Shaping a nanobody against a BolA family protein

The surface this nanobody covers is a stretch of helix and the strands beside it on a BolA family transcriptional regulator from Alphaproteobacteria. The helix presents a leucine, a histidine and two arginines, with a serine in the loop just before it. The strands add a mix of polar and hydrophobic side chains.

The target sequence is: MGKIAAAIKEKLTIAFNPSQLEVRDESHKHAGHAGHAAHAAEHGSSGESHFHVIIRSEKFDGLSRLAKHRAVMEVLDEEMKLIHAFSLDADC

The starting nanobody is: QLQLVESGGGLVQAGGSMRLSCAASGSIIGYIMGWHRQAPGKQRELVAAIDDADTMYDDSVKGRFTISRDNTKNTVYLQMNSLKVEDTAVYYCARDGKYRFNFDYWGQGTQVTVSS

Modelled complex:
């Protein structure tokens, strides 16, 4: 597990106490894209550029799809500056 | 295939107002629609987003920009007030994939230029 993936997992675990959390590094599907190489050089990252997150938490109860996304993005503010793309499947 | 067409951009003086429109060729109900912008030399950034129940804004535009939608016309709007030179960018309309949050569909963009 790369450094950015570990930070995402830790922060989301603490913030949401989830019943399910999967943090998928999907960078291999995008290797060779111009943005990937530039992103890694600019931020000095481990090459982790594209993530998909699946999270289930009772803390999402009553939130709209957009509100769930906003809550996750606020927790991951620092990590969002370091990665190129992020997709999210968040629900109760 | 879904098409998103932005309009309403142009030149405006600082302190002025402008309204952008995004016409979708298909339904926007149940989707998250967003406005993004890209200034020269910068990464594309989310400006505002809307779903059926809620809105979200970047801190730099809160209180000045308002996102809205008309589901019967499959159209999303961005009302921009108190415009600043730093708002100068190409503005893109986008739609997510519905079952996971990721903006998969993008318009071609409309230029907004704010002069001092």
């Amino acid at each position: 597990m790369g450094k950015i993936a570990a930070a995402i997992k830790e922060k989301l675990t603490i913030a949401f106490n989830p019943s399910q959390l999967e943090v998928r590094d999907e960078s291999h599907k995008h290797a060779g894209h111009a943005g990937h190489a530039a992103h890694a050089a600019e931020h000095g990252s481990s090459g982790e550029s594209h993530f998909h997150v699946i999270i289930r938490s009772e803390k999402f109860d009553g939130l709209s799809r957009l509100a769930k996304h906003r809550a996750v993005m606020e927790v991951l503010d620092e990590e969002m500056k370091l990665i190129h793309a992020f997709s999210l499947d968040a629900d109760c | 295939q879904l098409q998103l067409v932005e309009s309403g951009g142009g030149l405006v003086q600082a302190g002025g107002s402008m309204r952008l429109s995004c016409a979708a060729s298909g339904s926007i109900i149940g989707y998250i629609m967003g406005w993004h912008r890209q200034a020269p030399g910068k990464q594309r950034e989310l400006v505002a987003a809307i779903d059926d129940a809620d809105t979200m804004y970047d801190d730099s535009v809160k209180g000045r920009f308002t996102i809205s939608r008309d589901n019967t016309k499959n159209t999303v709007y961005l009302q921009m007030n108190s415009l600043k030179v730093e708002d100068t960018a190409v503005y893109y309309c986008a739609r997510d994939g519905k079952y996971r949050f990721n903006f998969d569909y993008w318009g071609q963009g409309t230029q907004v230029t704010v002069s001092s």

Residues are numbered sequentially along each chain, without an antibody numbering scheme. All structures and binding effects here are computed, not measured.

In the starting model, the binder's Ile32 in CDR1 lies against target Arg65 and Leu66. CDR2 meets target Ser64, Leu66 and Arg70, while CDR3 reaches from target Arg65 and His69 across to the strands. Each mutant is made from the best design so far and compared with it.

What happens when D51R and D54E are made together in CDR2?

Result: The modelled interface deteriorates sharply, and the starting design stays. Binder Asp51 hydrogen bonds to target Ser64 and the backbone of Leu66, while binder Asp54 forms a salt bridge with target Arg70. The mutant cannot be placed reliably on the target. Aspartate suits the exposed backbone NH groups at the start of a helix, so arginine may fit poorly there, though the two changes are not separated.

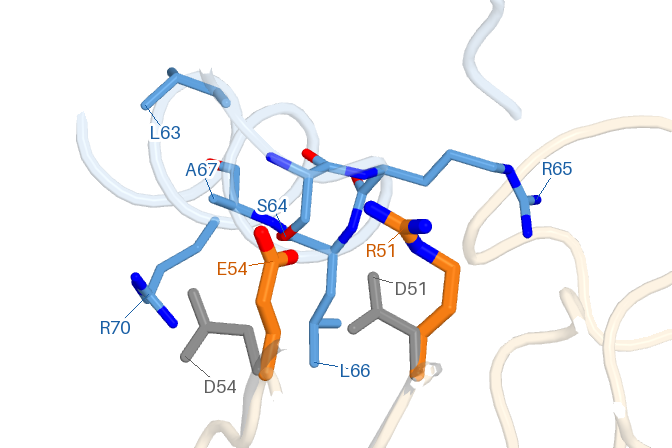
D51R and D54E, overlaid on the earlier pose near target Ser64, Leu66 and Arg70, with old side chains in gray, new ones in orange and target residues in blue. Only one of the repeated predictions is pictured each time, with dashes for its possible hydrogen bonds; the description keeps to bonds found in a majority of the models.

How does the pair D51S and T55Y fare?

Result: The predicted effect is negative, and neither change is kept. Serine removes the charge of binder Asp51 and shortens its reach toward target Ser64 and Leu66. Tyrosine adds bulk at binder Thr55, whose backbone hydrogen bonds to target Arg70. Either could be responsible, and the mutant's position is too uncertain to show new contacts.

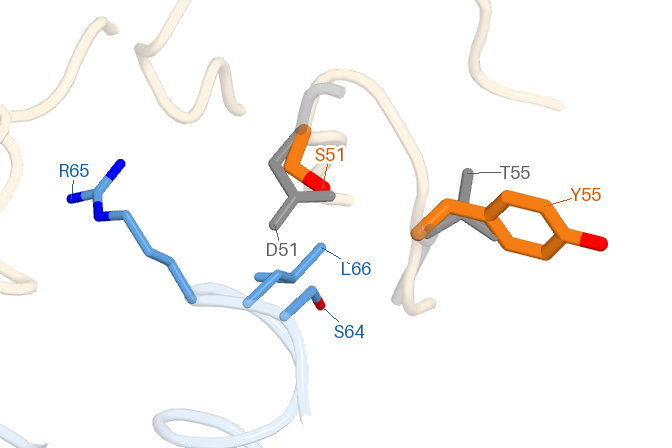
D51S and T55Y, laid onto the earlier pose beside target Ser64, Arg65 and Leu66.

What does D54N do on its own?

Result: It is predicted to destabilize the complex and is set aside. Asparagine has nearly the shape of binder Asp54 but lacks the charge for its salt bridge with target Arg70. No dependable binding geometry emerges, which suggests that the starting design relies on that charge pair.

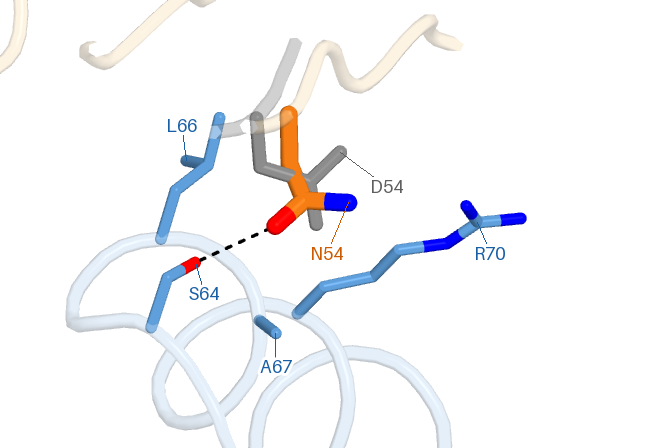
D54N with target Ser64, Leu66, Ala67 and Arg70.

What about A53V in CDR2 together with R100P in CDR3?

Result: The modelled interface improves, and this mutant becomes the best design so far. Binder residue 53 only grazes target Ser64, as either alanine or valine. Binder Arg100 rests against target His52 on the strands, whereas Pro100 sits against Arg65 and His69 on the helix.

Other contacts shift too. Binder Asp54 gains a hydrogen bond to target Ser64, the backbone of binder Gly97 gains one to target Arg65, and binder Tyr99 takes over the packing against target His52. Backbone hydrogen bonds from binder Gly30 to target Arg65 and from binder Phe101 to target Leu88 disappear, as does the contact of binder Ala49 with target Leu66. Proline may help by stiffening the loop and removing a positive charge near an arginine-bearing helix, but neither change can be credited alone.

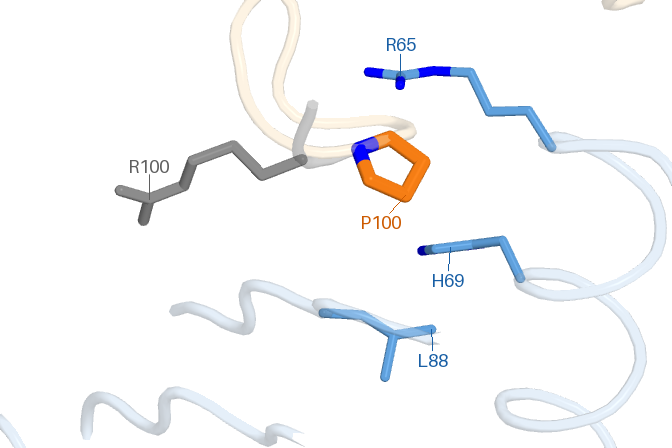
R100P, with the old binder laid onto the new pose near target Arg65, His69 and Leu88.

What if P100Y puts an aromatic ring in place of that proline?

Result: The change is predicted to destabilize the complex, so Pro100 stays. Tyrosine trades the proline's contacts with target Arg65 and His69 for His52 and Asp89, and binder Phe101 loses its packing against target Leu66. Both arginine and tyrosine at this position lean toward the strands, which hints that a compact residue against the helix is preferable.

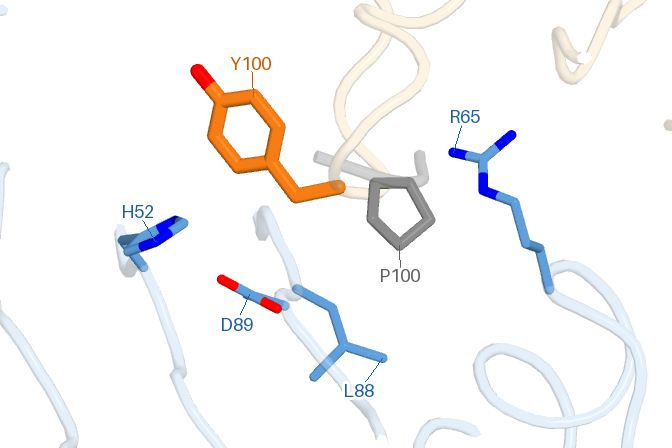
P100Y, with the old binder superimposed on the new pose near target His52, Arg65, Leu88 and Asp89.

How does CDR1 respond to G30Y and I32L?

Result: The predicted effect is strongly negative, and both are dropped. Binder Gly30 only brushes target Arg65, while binder Ile32 packs against both Arg65 and Leu66. The mutant has no well-defined position on the target. Tyrosine may crowd the loop, or leucine's different branching may spoil the fit.

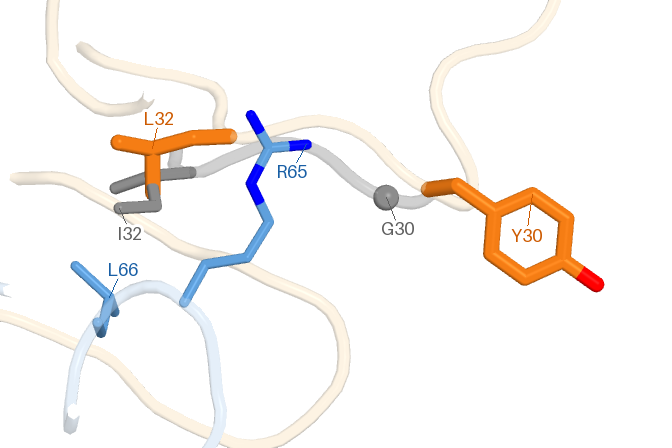
G30Y and I32L beside target Arg65 and Leu66.

What comes of K98R and N102Y in CDR3?

Result: The pair is predicted to destabilize the complex greatly and is not kept. Binder Lys98 hydrogen bonds to target Arg65 through its backbone, and binder Asn102 makes only glancing contact with target Phe86 and Ser87. Those contacts do not explain so large a loss, and the mutant's own cannot be read reliably.

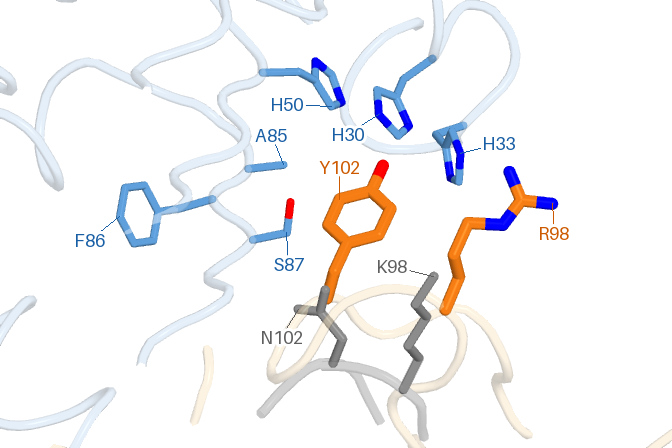
K98R and N102Y, with target residues including His50, Phe86 and Ser87.

What is the effect of F101T with N102L?

Result: The modelled interface deteriorates severely, leaving the best design so far unchanged. The ring of binder Phe101 lies against target Leu66 and His69, and a small, polar threonine probably cannot cover the same patch. However, the mutant has no trustworthy placement, and replacing the lightly engaged binder Asn102 may also contribute.

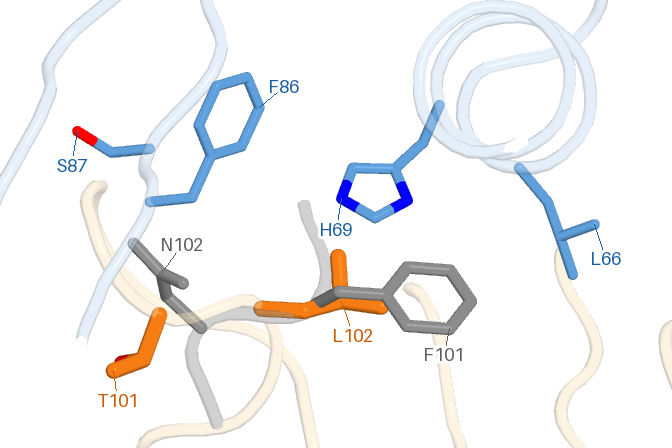
F101T and N102L, overlaid on the earlier pose with target Leu66, His69, Phe86 and Ser87.

What happens when D96E lengthens an acidic side chain by one carbon?

Result: A large negative effect is predicted, and Asp96 is retained. This binder aspartate forms a salt bridge with target Arg65. Glutamate keeps the charge, yet the mutant does not settle convincingly on the target. The salt bridge seems to depend on reach and geometry as well as charge.

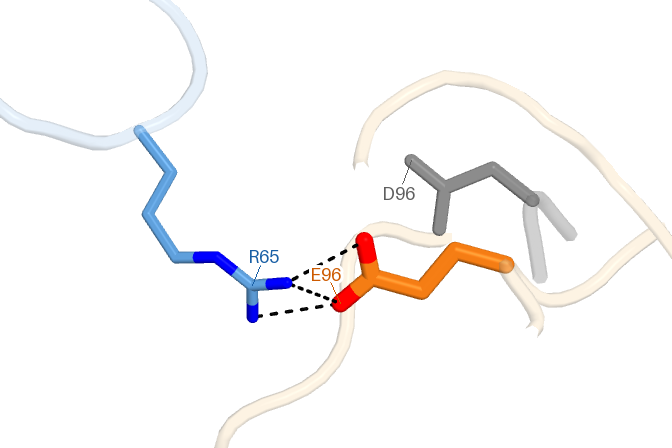
D96E next to target Arg65.

How does Y99Q affect the contact with the strands?

Result: The modelled interface deteriorates markedly, so Tyr99 stays. This binder ring rests on target His52 and Ser87. Glutamine can hydrogen bond but offers no broad aromatic face, which may be why the mutant lacks a clear binding arrangement.

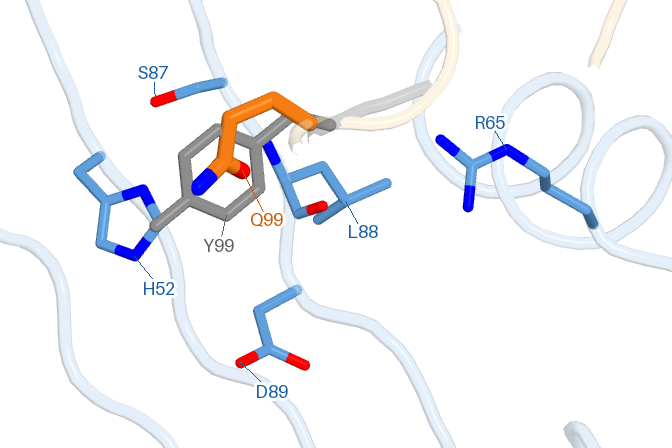
Y99Q, laid onto the earlier pose near target His52, Ser87, Leu88 and Asp89.

What does D96Y do opposite target Arg65?

Result: It is predicted to destabilize the complex strongly and is discarded. Tyrosine is bulky and neutral, so it cannot reproduce the salt bridge of binder Asp96, and its own contacts remain uncertain. Together with the glutamate mutant, this points to a need for a side chain that is both short and acidic.

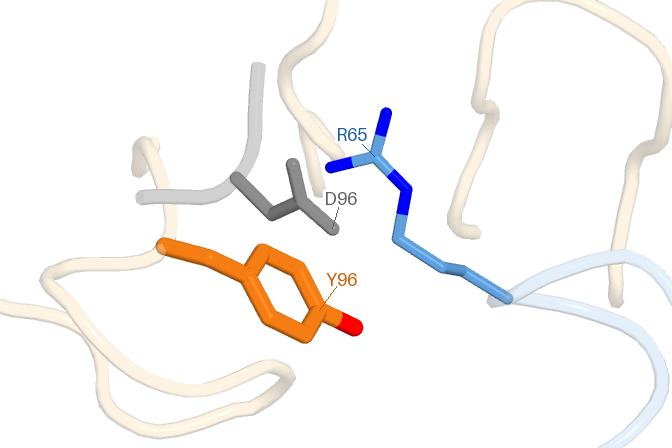
D96Y next to target Arg65.

What follows from combining D54R and F101L?

Result: The predicted effect is large and negative, and neither change carries forward. Binder Asp54 hydrogen bonds to target Ser64 and touches Leu66, whereas Arg54 brings a positive charge close to target Arg70. The backbone hydrogen bond from binder Thr55 to that arginine is also lost. Binder Leu101 still meets target Leu66 and His69, as phenylalanine does, so repulsion is the likelier cause, although this mutant does not isolate it.

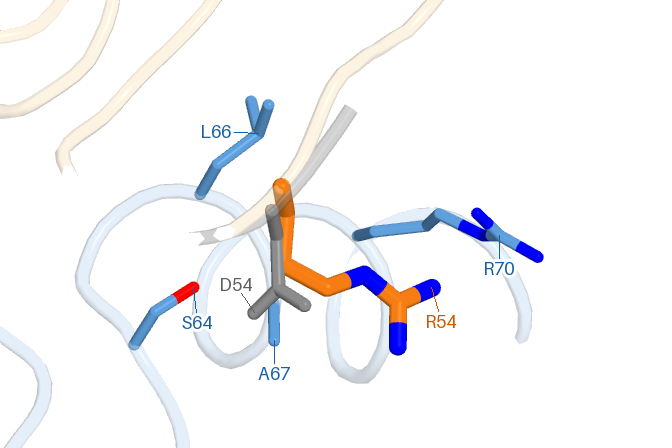
D54R with target Ser64, Leu66, Ala67 and Arg70.

What if I50V trims one carbon from a CDR2 side chain?

Result: The change is predicted to stabilize the complex, and it joins A53V and R100P in the best design so far. Binder residue 50 scarcely reaches target Leu66, before or after. Direct contacts therefore do not explain the gain.

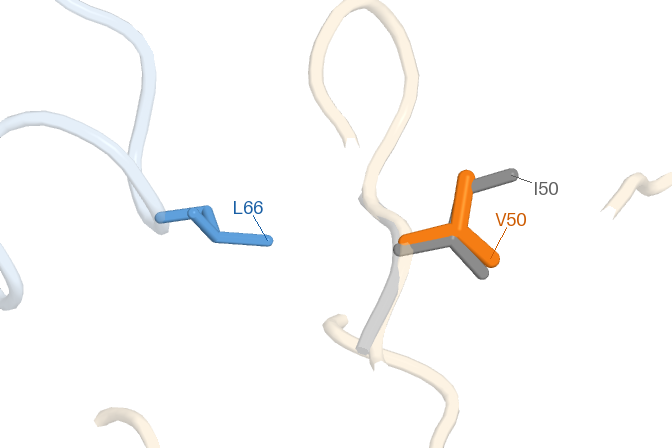
I50V beside target Leu66.

How does D54N fare in this background?

Result: The predicted effect is positive, and the mutant becomes the best design so far. Binder residue 54 hydrogen bonds to target Ser64 as either aspartate or asparagine. In the starting design, the same change removes a salt bridge to target Arg70, but here there is no such bridge to lose. That may explain why the amide is now tolerated, though the contacts do not show why it is preferred.

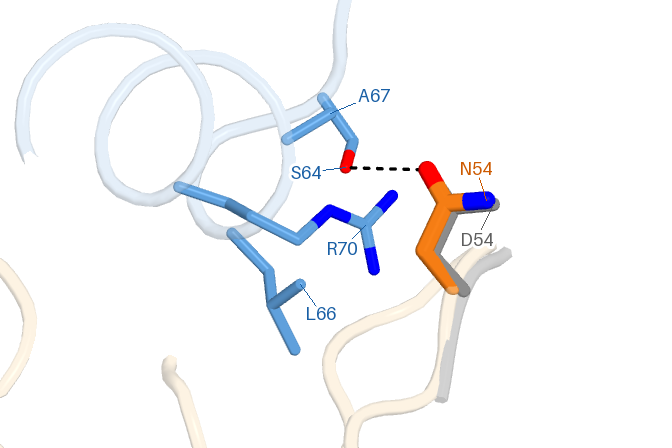
D54N among target Ser64, Leu66, Ala67 and Arg70.

What does I32R do in CDR1?

Result: The modelled interface deteriorates steeply, and Ile32 remains. This binder isoleucine lies against target Arg65 and Leu66. Arginine would bring a long, positive side chain to a leucine and another arginine, a plausible mismatch, although no reliable arrangement of the mutant is available to confirm it.

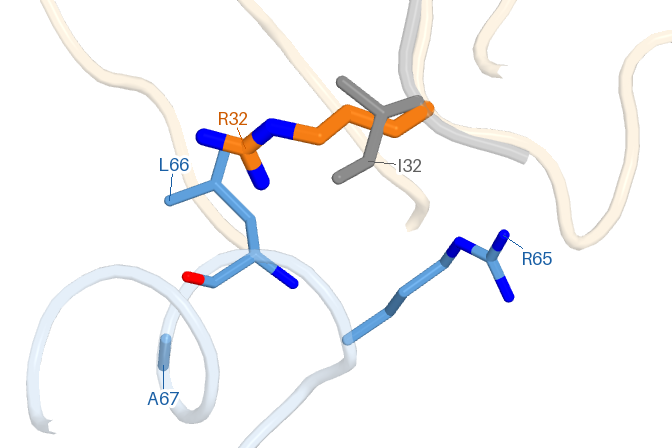
I32R, overlaid on the earlier pose near target Arg65, Leu66 and Ala67.

What about I32E together with Y99W?

Result: These changes are predicted to destabilize the complex severely, and both are left out. Glutamate puts a charge where binder Ile32 meets target Arg65 and Leu66, and tryptophan enlarges the binder ring that rests on target His52 and Ser87. The new contacts are unresolved, so either change could be at fault. Still, every mutant that replaces Ile32 fares much worse, consistent with a need for its hydrophobic shape.

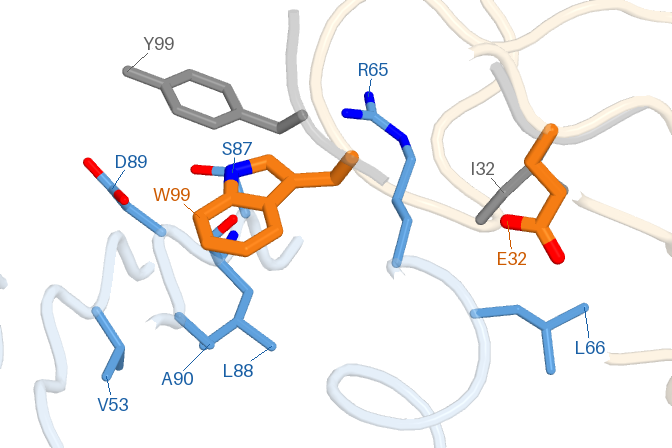
I32E and Y99W, laid onto the earlier pose with target residues including Arg65, Leu66, Ser87 and Asp89.

The best design overall carries I50V, A53V, D54N and R100P. Its modelled interface is greatly improved over the start, though the predicted arrangement is only moderately certain.

Its sequence is: QLQLVESGGGLVQAGGSMRLSCAASGSIIGYIMGWHRQAPGKQRELVAAVDDVNTMYDDSVKGRFTISRDNTKNTVYLQMNSLKVEDTAVYYCARDGKYPFNFDYWGQGTQVTVSS

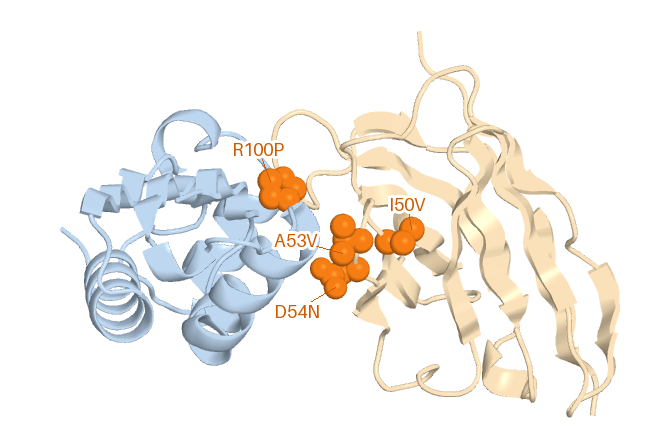
The whole final complex, with the target in pale blue, the binder in pale orange and the side chains that differ from the start as orange spheres.

The predictions favor a binder built around target Arg65 and Leu66. The arginine takes a salt bridge from the short, acidic binder Asp96 and hydrogen bonds from the backbone of binder Gly97 and Lys98. Hydrophobic binder residues cover the helix: branched Ile32 on target Arg65 and Leu66, compact Pro100 on target Arg65 and His69, and Phe101 on target Leu66 and His69. On the strands, the aromatic ring of binder Tyr99 is favored against target His52 and Ser87.

In CDR2, the predictions favor binder Asp51 at the start of the target helix and a small hydrogen-bonding residue at position 54, with aspartate preferred when it pairs with target Arg70 and asparagine when it bonds only to Ser64. Binder Val53 and Met56 add packing against target Ser64 and Leu66 respectively, and the backbone of binder Thr55 holds target Arg70. Valine is favored at binder position 50 despite little direct contact.

The same predictions argue against placing positive charge near the target's two arginines, lengthening or neutralizing binder Asp96, and putting a large side chain at binder position 100. They also favor retesting a rejected change once the surrounding contacts have shifted, because its effect can reverse.